User: How can a nanobody grip a site where greasy side chains lie among charged groups and exposed backbone? The target is a phosphoglycerate mutase from the Parcubacteria group, possibly just one domain.

Target: MRLYIDVMRHAHATKVPGVDDLYRPLSEMGISQALAARDRYRNEFEKIRLVLHSPAPRALCTAAIIIGEVRQPFINVDRLWTFRNQRFGNQQWQAFDKYGYELPKYLEDPVAAEAMHYFGSHAAIEVLNQMDLMLGLGDYDGDIVIVAGHAVCSNFLAFHLSGKQDDNVFKIALAETRRLRLVFEDGKYVGIAKDDH

Starting nanobody: QVQLVETGGGLVQPGGSLRLSCTASGFTISGYDMTWYRQAPGKQRELVAVISSANGSTNYTDSVRGRFTISRDNTKNMVYLQMNSLKPEDTAVYYCNVRFGKSWGQGTQVTVSS

In silico complex, binder last:
């Protein structure tokens, strides 16, 4: 049975003075991006089995706008938010503040890389756990699981979902609403689907 | 037919160790990512550990990370879970499977109590 995991970057969000970064809302541009992104799924809505999202409302809202016709579970996964662990949370904040969306910089800095691999490892195991609970209910051939998260974080998550074997996930800088589509055959990771990133 | 037989469970004191074994038959594990799960009374089954078919890389849930080690022997068609520094919270029935597999063995009971 073939299974897809779409690791998605949320749409454009705006800063609001005095608002915690976790709760930054989608901008008007972000809403337009998400509406336009529906086209990537127009022939696949019936195959979307499960939506996992970070606790950030912008991640949930991005997925909901793109696939709002889907009547499948939306499940919050706290581990998709990078700042939960005190030790690595500080290192993650420092890396984000210093490097922003410059993915190669995280890989070149051993402290940043360690913190992001901590995130990716813990996020991946919880994503897999949620999928095992839901997919054990039937035939999932051709099904899609959406994982709505954040730039850079999504690349590290995808690496760990691959079983730490596919460095190609780090060669792709995800644009807003774009995804890495991971392909599994009979539970075995086989690669990244070709896609517009 | 696909069969998974888990062995090696038992009663152990906190801080003790156990090594679980999983014997697979009806298929060859060498091509599959293999997993250990556990189910405590009144709880849903949870993933514990994963080992990749390709490069043997491993991952673990937070509660066992650093204490448990998953390994595989493709020539014997077996998967193992070395459990060290056992805690009462580790008490459960333990199962192995292929990732996303639907066939389940009977599991092996691990009880950690003082």
């Amino acid at each position: 049975m073939r299974l897809y995991i779409d690791v998605m970057r949320h749409a454009h969000a705006t800063k609001v003075p005095g608002v915690d970064d976790l709760y930054r809302p989608l901008s008007e541009m972000g809403i337009s991006q998400a509406l336009a992104a529906r086209d990537r799924y127009r022939n696949e809505f019936e195959k979307i089995r499960l939506v996992l999202h970070s606790p950030a409302p912008r991640a949930l809202c991005t997925a909901a706008i793109i696939i709002g016709e889907v009547r499948q579970p939306f499940i919050n996964v706290d581990r998709l938010w990078t700042f939960r662990n005190q030790r690595f949370g500080n290192q993650q904040w420092q890396a984000f503040d210093k490097y922003g969306y410059e993915l190669p910089k995280y890989l070149e800095d051993p402290v940043a890389a360690e913190a992001m691999h901590y995130f990716g490892s813990h996020a991946a195991i919880e994503v897999l756990n949620q999928m095992d609970l839901m997919l054990g209910l039937g035939d999932y051939d051709g099904d899609i699981v959406i994982v709505a998260g954040h730039a850079v974080c999504s690349n590290f998550l995808a690496f760990h979902l691959s079983g730490k074997q596919d460095d190609n996930v780090f060669k792709i800088a995800l644009a807003e609403t774009r995804r890495l589509r991971l392909v599994f055959e009979d539970g075995k990771y086989v690669g990244i689907a070709k896609d517009d990133h | 037919q696909v069969q998974l037989v888990e062995t090696g469970g038992g009663l152990v004191q906190p801080g003790g160790s156990l090594r679980l074994s999983c014997t697979a038959s009806g298929f060859t594990i060498s091509g599959y990512d293999m997993t250990w799960y556990r189910q405590a009374p009144g709880k849903q089954r949870e993933l514990v550990a994963v080992i990749s078919s390709a490069n043997g890389s491993t991952n673990y849930t937070d509660s066992v990370r650093g204490r448990f080690t998953i390994s595989r022997d493709n020539t014997k068609n077996m998967v193992y879970l070395q459990m060290n520094s056992l805690k009462p919270e580790d008490t459960a029935v333990y199962y192995c499977n292929v990732r996303f597999g639907k066939s389940w063995g009977q599991g092996t009971q691990v009880t950690v109590s003082s």

Reply: It has to cover nonpolar surface while giving partners to the polar groups it buries. All structures and binding changes here are computed predictions, not observations. Numbering is sequential along each chain, with no antibody scheme. Each trial is compared with the reference, the best design so far.

User: The first trial is A54S+G101Y+K102F. Binder A54 in CDR2 grazes target Q165. In CDR3, G101 has no steady contact and K102 grazes target M1 and G138.

Reply: It ranks worse. No reliable pose emerges, so contacts cannot explain the loss or single out an edit.

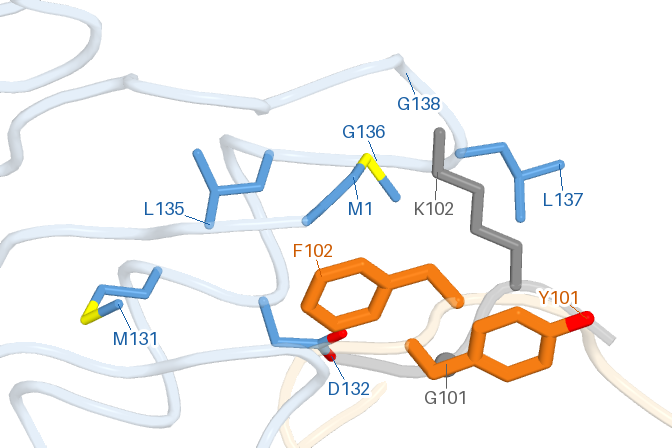
K102F and G101Y near target M1, L135 and G138, with old side chains gray, new ones orange and target residues blue. Each close-up shows one of several predicted models, with close polar atoms joined by dashes; some don't hold up in repeat predictions, and the text doesn't count them.

User: What about D33L+S57I+R99K? Binder D33 in CDR1 brushes target G187, S57 in CDR2 hydrogen-bonds to the G163 backbone and lies against K164, and R99 in CDR3 rests on L128.

Reply: Predicted binding is far weaker, again with an uncertain pose. Isoleucine cannot make serine's side-chain hydrogen bond, but that is only one possible cause.

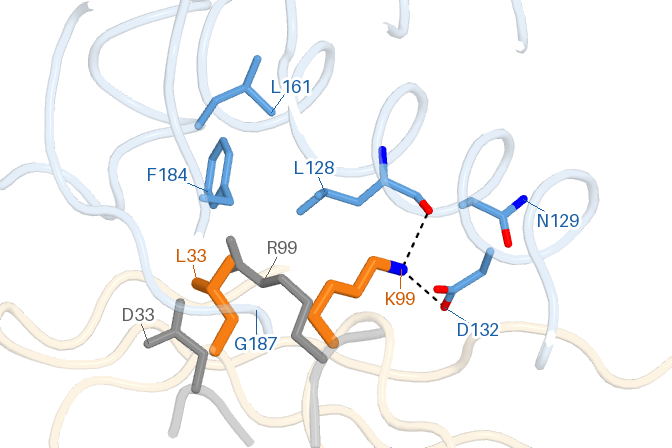
R99K and D33L near target L128, D132 and G187.

User: And S53G? This CDR2 serine hardly reaches target K188.

Reply: It comes out ahead in the prediction and becomes the reference. The glycine makes no lasting contact, so the gain may come from freeing the loop's backbone.

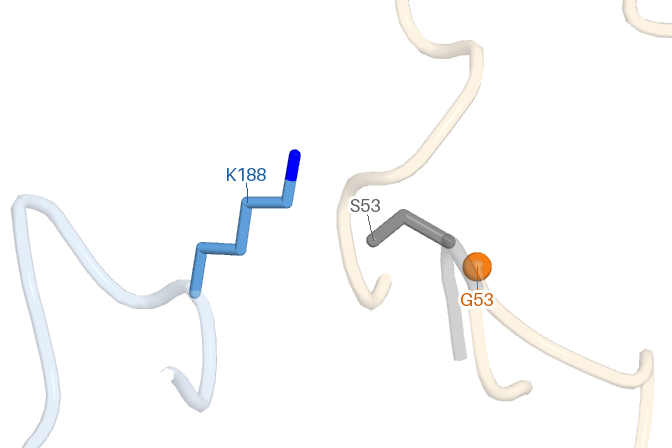
S53G near target K188.

User: Next is F100L in CDR3. The ring sits against target L3, L128, M131, Y140 and F184, and its backbone hydrogen-bonds to Y140.

Reply: This ranks better and is kept. Leucine meets target D132, L135 and Y140, while binder R99 trades a hydrogen bond to the L161 backbone for a salt bridge with D132. That new pairing may offset the lost packing.

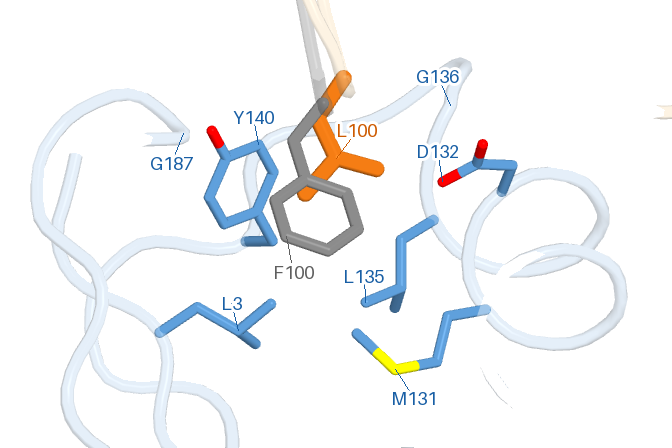
F100L near target D132, L135 and Y140.

User: Then Y32V+R99L+L100F? Binder Y32 in CDR1 leans on target K188, while R99 rests on L128 and pairs with D132. L100 has the contacts just described.

Reply: Predicted binding is stronger, and all three carry forward. V32 meets target G187, L99 meets F184, and F100 regains its nonpolar cluster, now including L135. Binder framework R45 takes over the D132 salt bridge, and D33 and K102 hydrogen-bond to the backbones of target G187 and G138. With R45 serving the charge, CDR3 may be free to go nonpolar, though no edit is isolated.

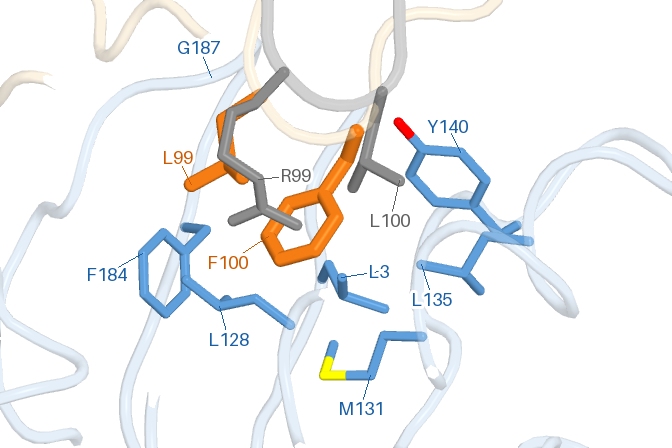
L100F and R99L near target L128, Y140 and F184.

User: How does D33Q+N55T fare? Binder D33 bonds backbone to backbone with target G187, and N55 in CDR2 hydrogen-bonds to the G163 and K164 backbones.

Reply: It ranks about level, so the reference stays. Q33 retains the backbone bond, which needs no particular side chain. T55 keeps target G163 but loses the K164 bond and lies against Q165. Binder L99 shifts from target F184 to L128.

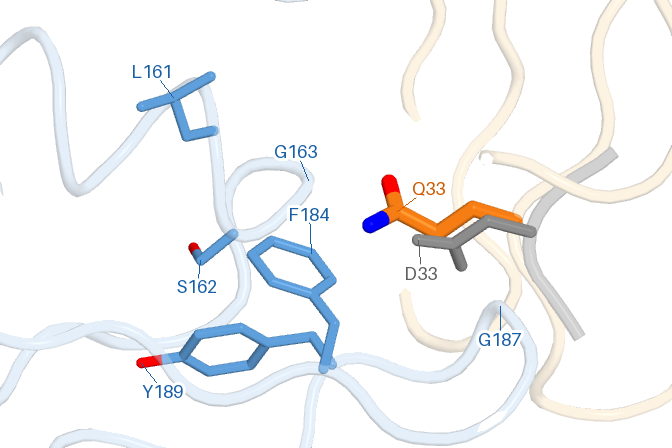
D33Q near target G163, F184 and G187.

User: What of N55T+F100L? Binder N55 holds those same backbone groups, and F100 fills the cluster around target M131 and Y140.

Reply: The pair comes out far behind in the prediction. T55 again loses target K164, and L100 keeps only M131 and Y140. Since N55T is tolerated alongside D33Q, the missing ring is the likelier cause, perhaps because R99 is no longer there to compensate.

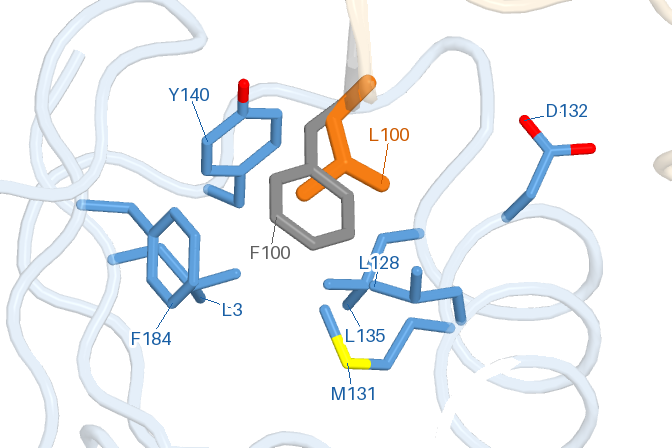
F100L near target L128, M131 and Y140.

User: And N55D alone, replacing the amide that bonds to target G163 and K164?

Reply: It ranks much worse. Aspartate only skims target G163, K164 and Q165. Asparagine and threonine can both donate a hydrogen bond to a backbone carbonyl, whereas charged aspartate cannot, which probably explains the drop.

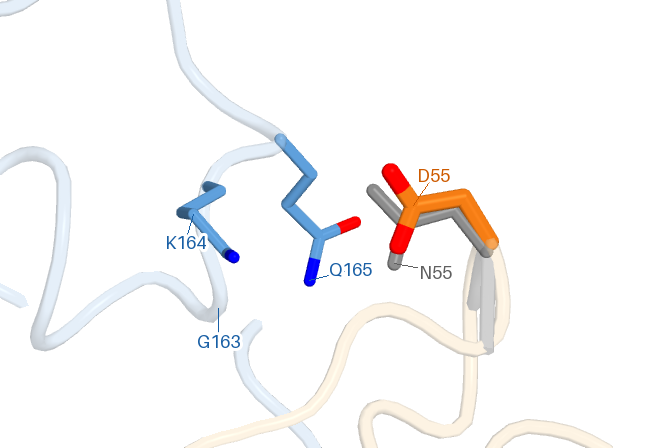
N55D near target G163, K164 and Q165.

User: What does N59Y do? This CDR2 asparagine hydrogen-bonds to target S121, both side chain and backbone, and rests on I125.

Reply: Predicted binding is much weaker. Tyrosine touches target S121, I125 and K164 and hydrogen-bonds to H160, but the S121 bonds vanish. Binder S57 and R65 also lose bonds to target G163 and S121. The bulk seems to disrupt a close polar fit.

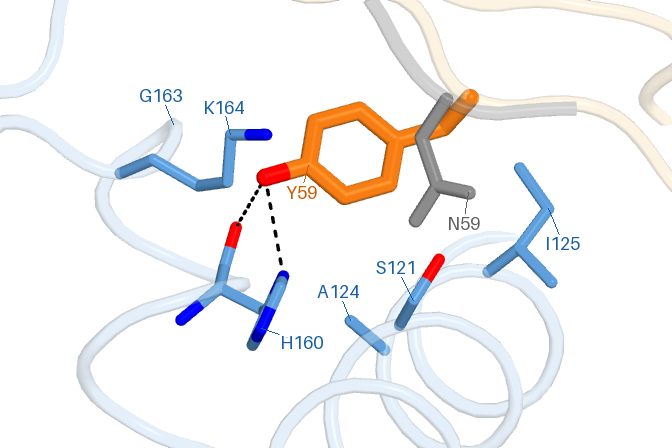
N59Y near target S121, I125 and H160.

User: How about G101M, where the binder's glycine just brushes target Y140?

Reply: It comes out behind in the prediction. Methionine adds no real contact, and binder F100 loses target L135. A side chain here may distort CDR3.

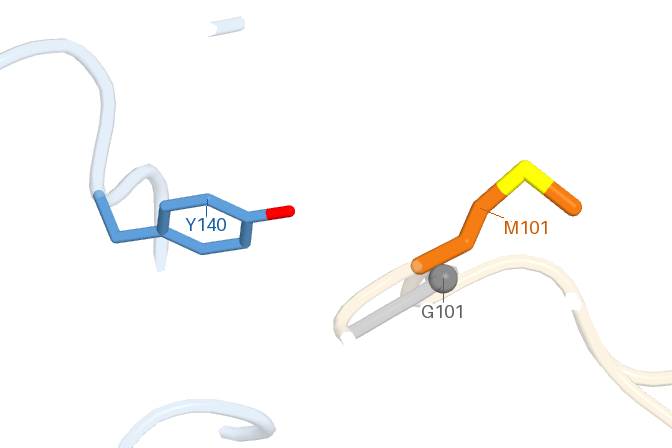
G101M near target Y140.

User: And N59R, at the asparagine that holds target S121 and I125?

Reply: That ranks far worse. Arginine reaches the target's H160 backbone but abandons S121 and I125, and binder R65 loses S121 too. Like tyrosine, it appears too long for this spot.

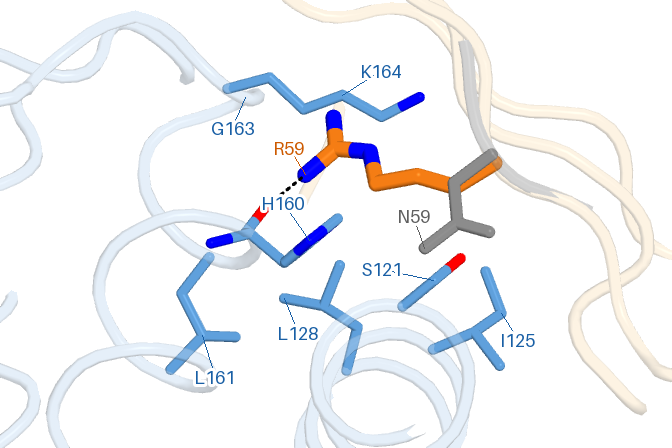
N59R near target S121, I125 and H160.

User: Next is V98I+L99I in CDR3. Binder V98 skims target D186 and G187, and L99 rests on F184.

Reply: Predicted binding is essentially unchanged, and neither edit is kept. I98 stays peripheral, while I99 meets target L128 and G187 instead of F184. One nonpolar contact apparently substitutes for another.

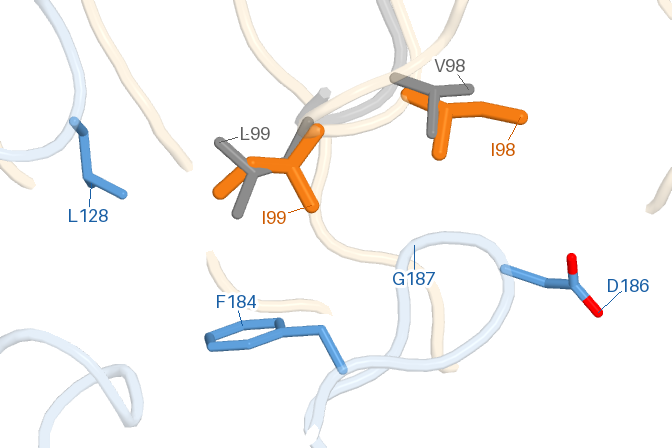
L99I and V98I near target L128, F184 and G187.

User: What about G101I, at the glycine bordering target Y140?

Reply: It ranks worse. Isoleucine hardly touches the target, binder F100 again loses target L135, and K102 slips from M1 to L137. As with methionine, the loop seems to prefer glycine's freedom.

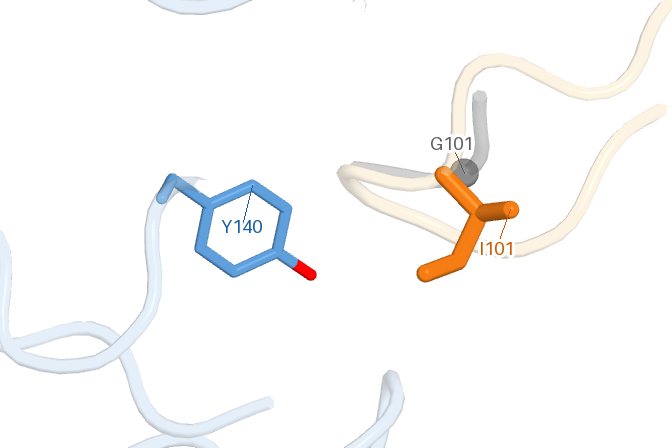
G101I near target Y140.

User: And D33F+A54G? Binder D33 has its backbone bond to target G187, and A54 grazes Q165.

Reply: The pair comes out ahead in the prediction and becomes the reference. F33 keeps the bond and settles against target S162, G163, F184 and Y189, while G54 remains marginal. Binder L99 adds target L128. The ring plausibly covers surface that aspartate and glutamine leave unused, though G54 may contribute.

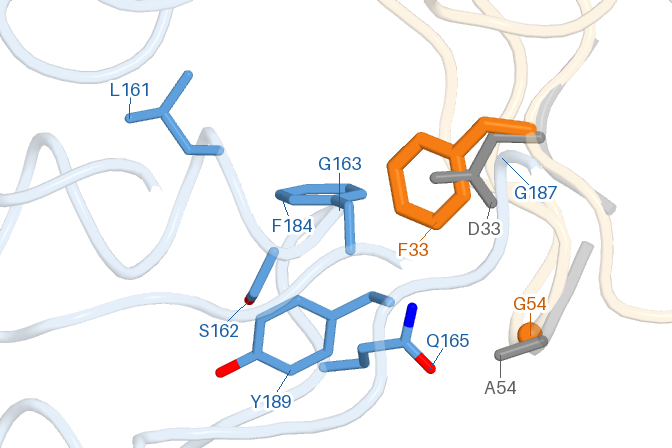
D33F and A54G near target S162, Q165, F184 and Y189.

User: Then G31S+S52R+F100W? Binder G31 in CDR1 skims target G187 and K188, S52 in CDR2 skims G163 and Q165, and F100 occupies its cluster.

Reply: Predicted binding is far weaker. Yet S31 meets target K188, R52 hydrogen-bonds to Q165 and the S162 backbone, and W100 additionally reaches I5. Meanwhile binder F33, L99 and K102 lose target S162, F184 and G138, respectively. Crowding is plausible, but no single edit can be blamed.

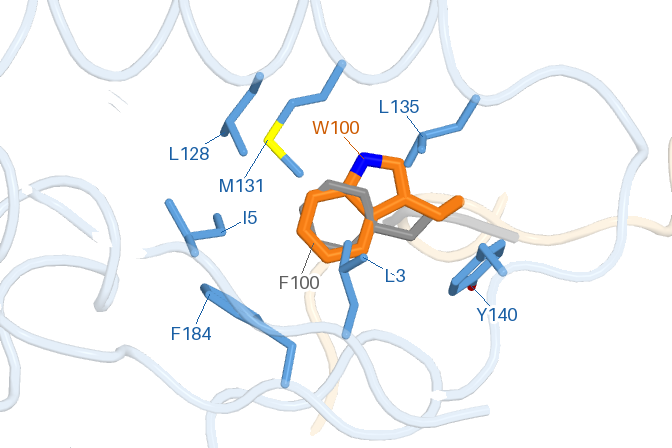
F100W near target L3, I5, Y140 and F184.

User: What happens with G53S+N55G+L99R? Binder G53 has no steady contact, N55 bonds to target G163 and K164, and L99 rests on L128 and F184.

Reply: It ranks far worse, and the pose cannot be placed reliably. The edits undo a favorable glycine, remove a hydrogen-bond donor and put charge by nonpolar surface, any of which might matter.

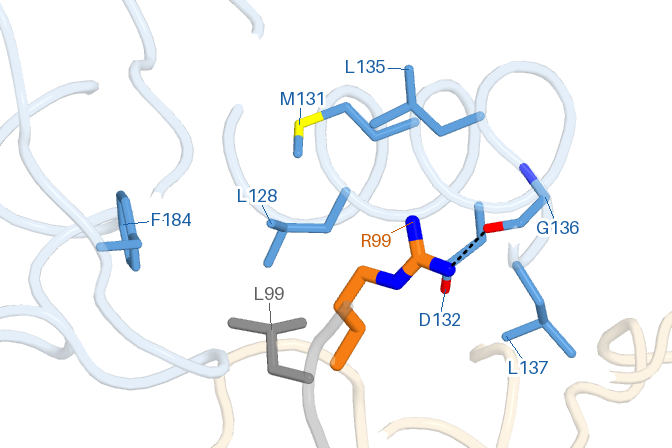
L99R near target L128, D132 and F184.

User: And F100L alone on this reference? The ring touches target L3, L128, M131, L135, Y140 and F184, with its backbone bonded to Y140.

Reply: Here it comes out behind in the prediction. Leucine touches only target M131, D132 and Y140 and loses the backbone bond, while binder K102 releases G138 and Y140. Its earlier advantage probably depended on the surroundings, notably R99.

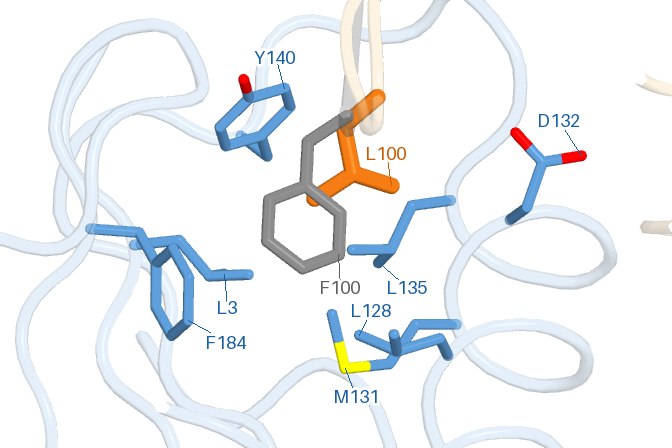
F100L near target M131, D132 and Y140.

User: Which design is best overall, and what does this target want?

Reply: The best carries Y32V+D33F+S53G+A54G+R99L, with F100 restored. It ranks far better than the start, and its predicted interface is confident.

Final nanobody: QVQLVETGGGLVQPGGSLRLSCTASGFTISGVFMTWYRQAPGKQRELVAVISGGNGSTNYTDSVRGRFTISRDNTKNMVYLQMNSLKPEDTAVYYCNVLFGKSWGQGTQVTVSS

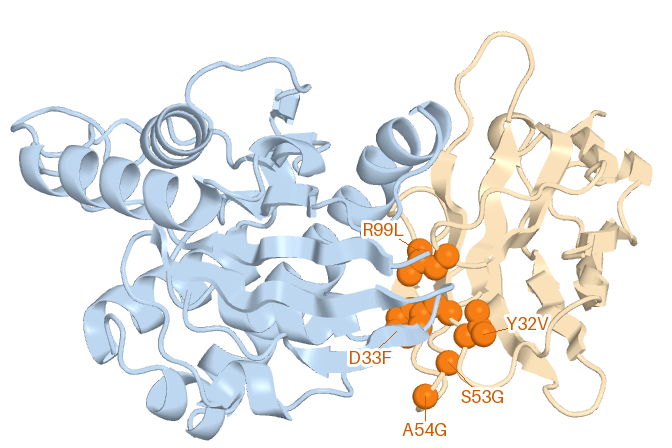
The whole final complex, with the target pale blue, the binder pale orange and side chains that differ from the start as orange spheres.

The predictions favor a nonpolar core: binder F100 against target L3, L128, M131, L135, Y140 and F184, an aliphatic residue at 99 beside it, and probably an aromatic at 33 against F184 and Y189. Around it they favor compact polar side chains, with a donor at binder 55 for the target's G163 backbone and asparagine at 59 for S121. The binder's framework also takes part, though no trial edits it: R45 pairs with target D132, D62 pairs with R79, and L47 covers I125 and L128.

Glycine is favored at binder 53 and 101. The changes to avoid are aspartate at 55, long side chains at 59, bulk at 101 and leucine at 100 once 99 is leucine. Added contacts offer no assurance of stronger predicted binding when they displace existing ones.